Client: This site on a C2H2-type domain-containing protein mixes greasy side chains with charged ones. How does a binder cover the grease without stranding a charge away from water? I am starting from a 90-residue minibinder.

Target: MLTIDCKDVLSIKNELLVYVADKVAAIPTLKQHQFTLSTFDDDDIIDADLVISAIKEYLDSIDEGKNFAVISNDRKINITSISGRVIERESVEQSEMFTCTHCGFVTRYQVELNVHMRIHYL

Starting binder: NNNSIYVSRAMIRKMIKLIVLILKAQATGDPEVIKEVFDLLEEILSSPGGPEALKEFFRRHPKEFEYFKDFFKNSPKYREFIEEVEELLQ

Predicted complex (target, then binder):
């Protein structure tokens, strides 16, 4: 198991998790200020250098690579702001619900409703 | 010495991708990512040994099963699968 401490990059924790977990083919677990990477088999070891590389690639892709240090120690990776840089993100609130008129199924996602509606035409 | 179900590396990568896509869909609300989740799940479940592999994945990784369960909580198509995994985790 490898831990990525995101206290200085909380606004991108989820996007970073998605990129890194996909890149290294590791199982991600979200926590409040960090995420962890694990393997399907307990015997497998995640290469910390590969994870550091993936984190730096993501930070570079958003023009933040120079603002953060990525350092590993004993299966923990810390992402530390060099200059006190804080990455700001806007959130979009989704308030609409979509309802199946045939059976009363409810979802937040139009595409899920569309897939669901296929069951009524089988 | 243990009775673990064999799961191929290719199947393990698909199941990891499924979890990654679920978390991405929840973070972004992107309809294309949501569609990718449904498409990949159907690909896994239609694969030989796929349902058994996915149940074993969730048995070993119950937190990731919570992500799956939350994403599909209003999807009656997968209710039986969810109940089967819940029984395994008891």
């Amino acid at each position: 198991m490898l831990t990525i401490d995101c206290k200085d990059v909380l606004s991108i924790k989820n996007e970073l998790l998605v990129y890194v977990a996909d890149k290294v083919a590791a199982i991600p677990t979200l926590k409040q200020h960090q995420f962890t990477l694990s393997t399907f088999d307990d015997d497998d070891i995640i290469d910390a250098d590969l994870v550091i590389s993936a984190i730096k690639e993501y930070l570079d892709s958003i023009d933040e690579g120079k603002n953060f240090a990525v350092i590993s120690n004993d299966r923990k990776i810390n992402i530390t702001s060099i200059s006190g840089r804080v990455i700001e993100r806007e959130s979009v609130e989704q308030s609409e619900m979509f309802t199946c008129t045939h059976c009363g199924f409810v979802t937040r996602y139009q595409v899920e409703l569309n897939v669901h509606m296929r069951i009524h035409y089988l | 010495n243990n009775n673990s179900i064999y799961v191929s590396r290719a199947m393990i990568r698909k199941m990891i991708k499924l979890i990654v896509l679920i978390l991405k869909a929840q973070a972004t609300g992107d309809p294309e990512v949501i569609k990718e989740v449904f498409d990949l799940l159907e690909e896994i479940l239609s694969s030989p040994g796929g349902p058994e592999a996915l149940k074993e994945f969730f048995r070993r990784h119950p937190k990731e099963f919570e992500y799956f369960k939350d994403f599909f909580k209003n999807s009656p198509k997968y209710r039986e699968f969810i109940e089967e995994v819940e029984e395994l985790l008891q």

Consultant: It has to match both shape and polarity. The binder's first helix lies across the target's Val18, Ala21, Asp22 and Ala25 to Pro28, while other binder residues gather around the target's Ile27 and Phe40. Every structure and binding effect here is computed, not measured. Each mutant is compared with the parent, meaning the best design so far.

Client: What does E64D do to affinity for the target?

Consultant: It is predicted to reduce it, so the parent stays. The binder's Glu64, in helix 4, rests against the target's Ile27 and hydrogen-bonds to Thr29. Aspartate keeps the charge but is one carbon shorter and only grazes that strand, so reach seems to matter.

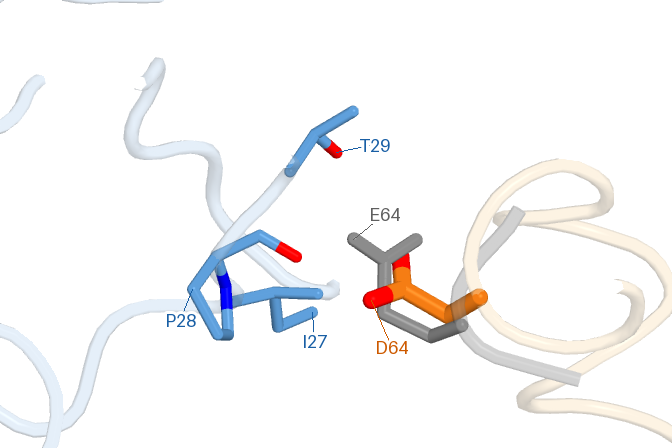
E64D beside target Ile27, Pro28 and Thr29, with the old side chain gray, the new one orange and target residues blue. Here and below, any dashes link polar atoms that lie close in one sampled model; a bond that most other predictions lack is treated as absent in the text.

Client: Is V20I a neutral change as far as binding goes?

Consultant: No, it is predicted to be beneficial, and this mutant becomes the parent. In helix 1, valine and isoleucine both sit against the target's Val18, Ala21, Asp22 and Pro28. The extra carbon probably fills that space more snugly while keeping valine's branch near the backbone.

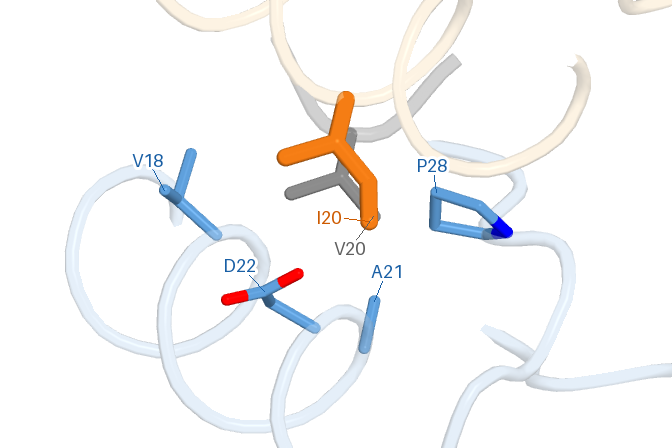
V20I with target Val18, Ala21, Asp22 and Pro28.

Client: Would K17M with I34M make the binder better?

Consultant: Probably not; it looks far worse in the prediction and is dropped. In helix 1, Met17 cannot replace Lys17's salt bridge to the target's Asp22. In helix 2, Ile34 leans on the target's Met97 and Val106, whereas Met34 finds no lasting partner. The binder also shifts, and either swap could be responsible.

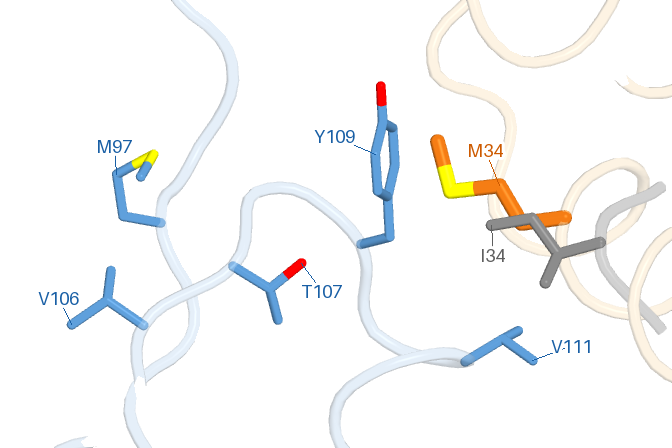
I34M with target Met97, Val106, Thr107, Tyr109 and Val111.

Client: In which direction does R60K push binding?

Consultant: Nowhere much; predicted binding stays put, and Arg60 is retained. At this helix 3 position, lysine preserves the salt bridge to the target's Asp41 and the contact with Phe40. Arginine's hydrogen bond to the Phe40 backbone goes, but the binder moves and its His61 makes one instead, which may compensate.

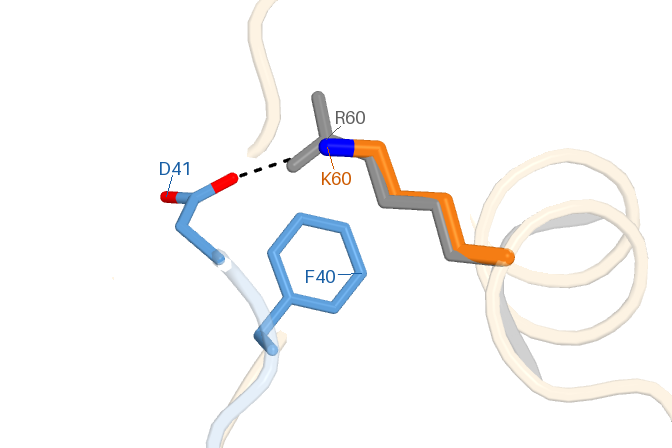
R60K with target Phe40 and Asp41.

Client: What do R13M, I34V and P76Y together do to affinity?

Consultant: They reduce it in the model, so none is kept. In helix 1, Arg13 forms a salt bridge with the target's Asp22 and a hydrogen bond to its backbone; methionine retains only the contact with Ala25. The smaller Val34 reaches the target's Val106 but no longer Met97. Loop residue 76 touches the target's Thr101 as either proline or tyrosine. Losing arginine's polar grip is a plausible cause, but it is not isolated.

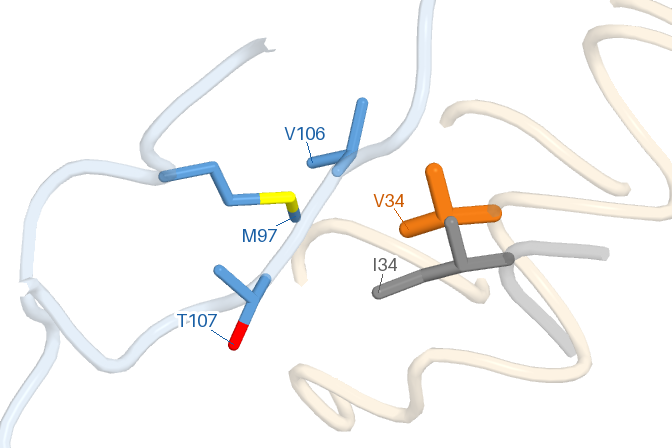
I34V with target Met97, Val106 and Thr107.

Client: Is the pair K24A and K63E neutral?

Consultant: No, it is computed to be beneficial, and both swaps enter the parent. In helix 4, Glu63 keeps lysine's contact with the target's Thr29 and adds a salt bridge to Lys31, putting an opposite charge where a like one was. In helix 1, Ala24 still touches the target's Val18. The new charge pair is an appealing explanation, though the swaps come together.

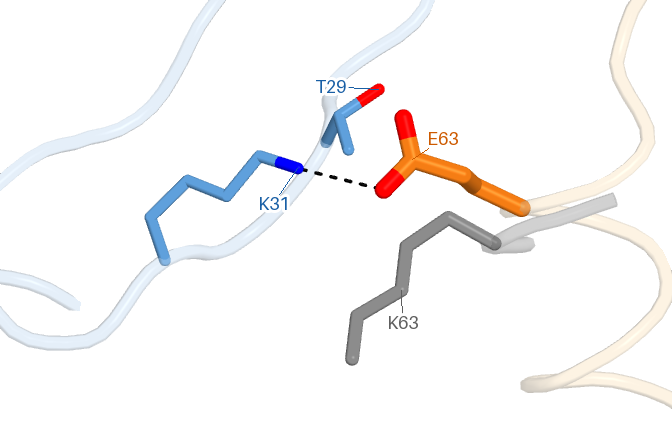
K63E with target Thr29 and Lys31.

Client: Would A24K, L41A and N74G make the binder better?

Consultant: Probably, yes; predicted binding improves, and all three are carried forward. The restored Lys24 touches the target's Val18, as alanine does. The binder's residue 41, in helix 2, has no stable target contact either way, and loop residue 74 goes from having none to brushing the target's Thr101. These contacts do not explain the gain.

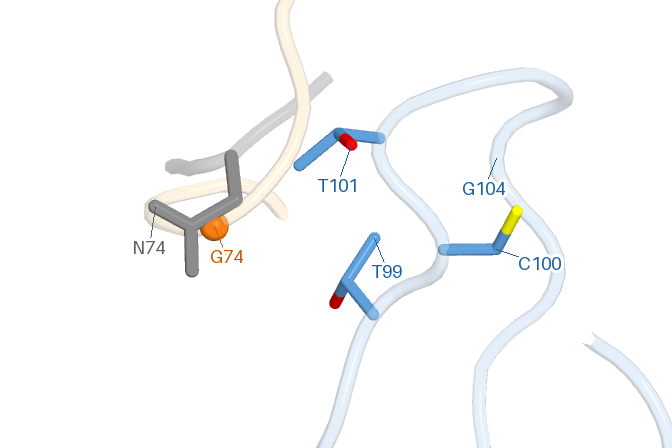
N74G with target Thr99, Cys100, Thr101 and Gly104.

Client: In which direction do I20M and E63Y push binding?

Consultant: Sharply downward in the prediction, and both are discarded. The model cannot place this mutant reliably, so its contacts are unknown. It gives up the branched Ile20, seated between the target's Val18 and Pro28, for a flexible chain, and it removes the charge that pairs with the target's Lys31. This mutant alone cannot apportion the damage.

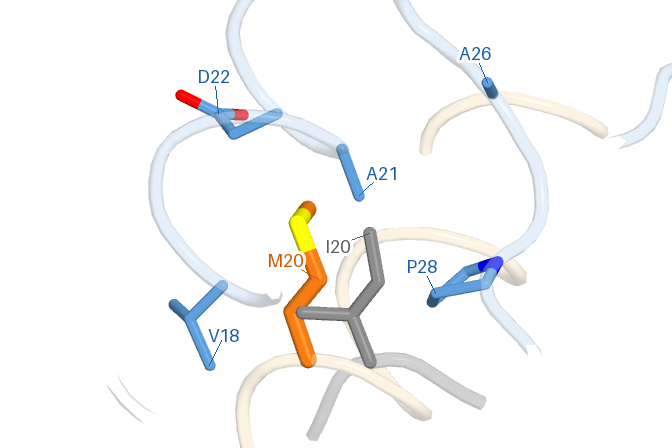
I20M with target Val18, Ala21, Asp22, Ala26 and Pro28.

Client: What do V7I, L23S and H61F do to affinity?

Consultant: They are predicted to reduce it greatly, again with no trustworthy binding arrangement, so the parent stands. In the parent, the loop residue Val7 touches the target's Phe40, and Leu23 in helix 1 covers the target's Leu17 and Pro28. His61, in another loop, lies against the target's Ile27 and Phe40 and hydrogen-bonds to the Thr39 backbone. Isoleucine adds bulk, serine removes greasy surface, and phenylalanine's ring cannot make that bond. Any of these might contribute.

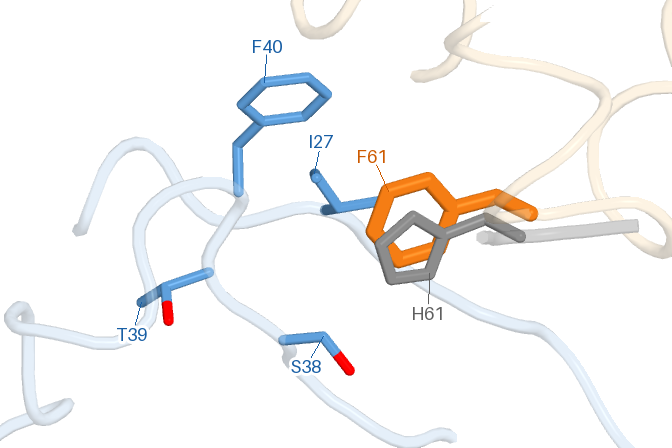
H61F with target Ile27, Ser38, Thr39 and Phe40.

Client: Is I12E a neutral change?

Consultant: No, it is modelled as detrimental, and Ile12 stays. This helix 1 residue sits against the target's Phe40. Glutamate still touches the ring but brings a negative charge near the target's Asp41, a likely source of repulsion. Next door, the binder's Arg13 loses its hold on the target's Asp22 and Ala25.

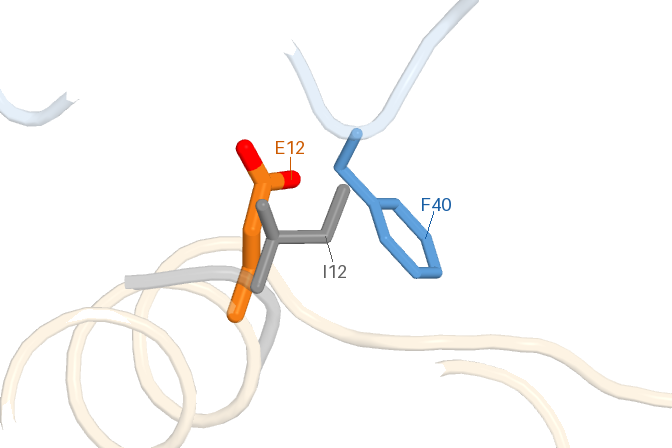
I12E with target Phe40.

Client: Would G74N make the binder better?

Consultant: Probably not; predicted binding looks unchanged, so Gly74 remains. Glycine skims the target's Thr101, and asparagine skims Val106 instead. Since undoing N74G costs nothing apparent, that swap is unlikely to explain the earlier three-swap gain.

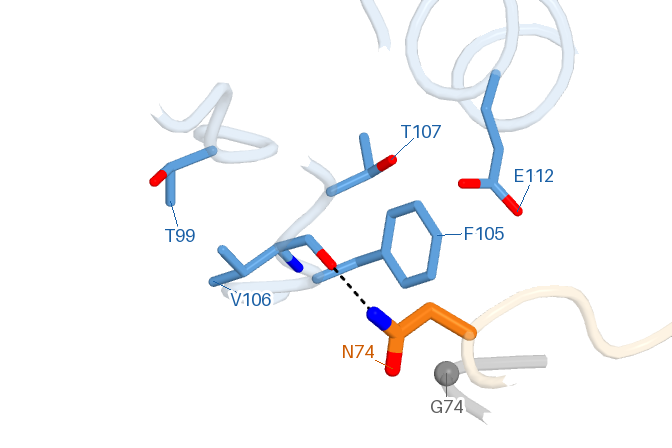
G74N with target Thr99, Phe105, Val106, Thr107 and Glu112.

Client: In which direction does H61Y push binding?

Consultant: Steeply downward, by the prediction, and His61 is kept. Tyrosine preserves the contacts with the target's Ile27 and Phe40, and even the bond to the Thr39 backbone, but the binder shifts. Its helix 2 picks up the target's Tyr109 and Val111, while its Val7 leaves Phe40 and its Arg13 leaves Asp22. I infer that a larger ring fits poorly here, which would also be consistent with the mutant containing H61F.

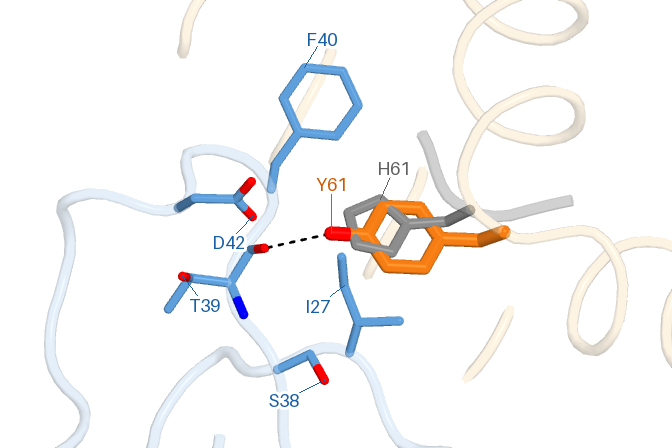
H61Y with target Ile27, Ser38, Thr39, Phe40 and Asp42.

Client: What do I20L and E64Q do to affinity?

Consultant: They lower the expected affinity, and neither is adopted. Leucine branches farther from the backbone than isoleucine and misses the target's Val18, while the binder's Leu23 loses the target's Leu17. Gln64 keeps glutamate's contacts with the target's Ile27 and Thr29 and adds a hydrogen bond to the Pro28 backbone. That points toward poorer packing at position 20, although the lost charge at 64 could also matter.

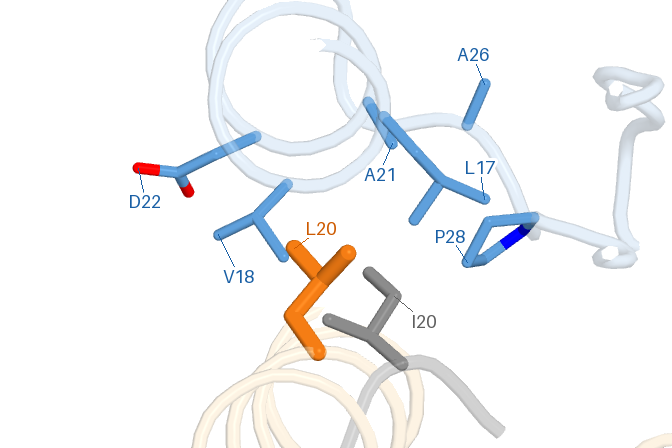
I20L with target Leu17, Val18, Ala21, Asp22, Ala26 and Pro28.

Client: Is E63Y neutral on its own?

Consultant: No, it is predicted to be detrimental, so Glu63 stays. Tyrosine loses both the contact with the target's Thr29 and the salt bridge to Lys31, and the binder changes position. This supports the value of the charge pair. The drop is milder than when I20M accompanies it, suggesting that Met20 does harm of its own.

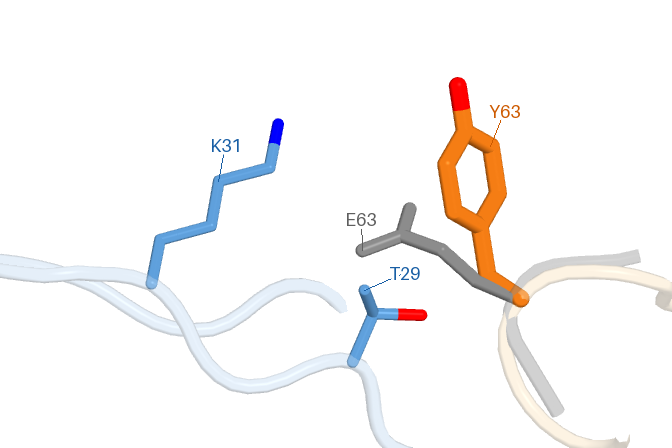
E63Y with target Thr29 and Lys31.

Client: Would I12M make the binder better?

Consultant: Probably not; it looks far worse in the model and is set aside. Methionine still touches the target's Phe40, yet the binder's Arg13 loses Asp22 and Ala25 on the target, just as with I12E. Charge therefore cannot be the whole story at position 12. Isoleucine's compact, branched shape may seat helix 1 so that Arg13 can reach its partners.

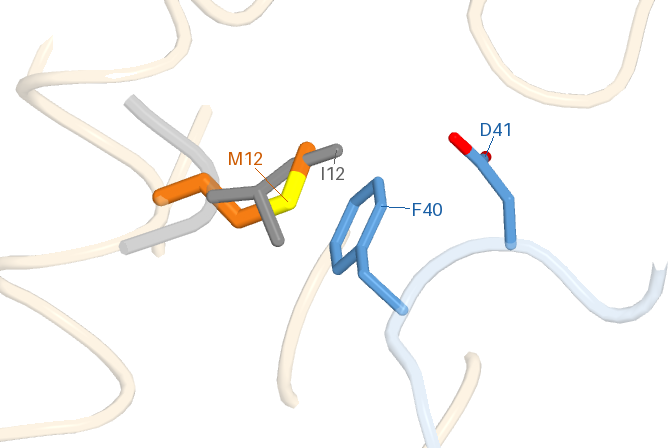
I12M with target Phe40 and Asp41.

Client: In which direction does E56N push binding?

Consultant: Far downward in the prediction, so the parent is unchanged. Glu56, in helix 3, only brushes the target's Phe40, and asparagine has no consistent contact. Yet the binder shifts: its Val7 and Arg60 stop resting on Phe40, its Ile16 leaves the target's Ala26, and its Ile34 and Phe71 meet the target's Tyr109. Glu56's own contact does not account for this. Perhaps it steadies helix 3, since asparagine is less comfortable in helices.

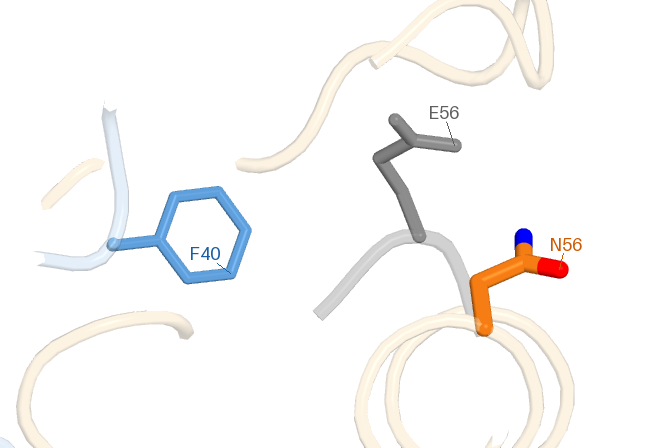
E56N with target Phe40.

Client: Which design comes out best overall?

Consultant: The one carrying V20I, L41A, K63E and N74G, with Lys24 back as it began. It is predicted to bind far better than the start, with a confidently modelled interface.

Final binder: NNNSIYVSRAMIRKMIKLIILILKAQATGDPEVIKEVFDLAEEILSSPGGPEALKEFFRRHPEEFEYFKDFFKGSPKYREFIEEVEELLQ

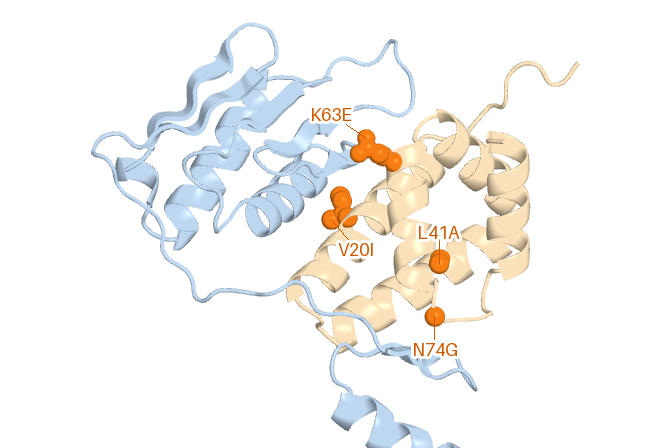
The final complex, with the target pale blue, the binder pale orange and the side chains that differ from the start as orange spheres.

Client: So what does this target want from a binder?

Consultant: The predictions favor a closely fitted hydrophobic center. On the binder, that means isoleucine at 20 between the target's Val18 and Pro28, isoleucine at 12 against Phe40, and histidine at 61 beside Ile27 and Phe40. The binder's Val7, Ile16, Ile19, Leu23 and Phe57 complete that surface, though none is varied alone.

Around it, they favor complementary charges: the binder's Arg13 and Lys17 facing the target's Asp22, arginine or lysine at 60 facing Asp41, and glutamate at 63 facing Lys31. They also favor a polar side chain at 64 long enough to reach the target's Thr29, and keeping the binder's Glu56. Position 74 accepts glycine or asparagine.

They argue against methionine in place of the interface isoleucines, larger rings at 61, an acid at 12 near the target's Asp41, and uncharged replacements for the salt-bridging residues. Even a swap that keeps its own contacts can weaken predicted binding when contacts elsewhere come undone.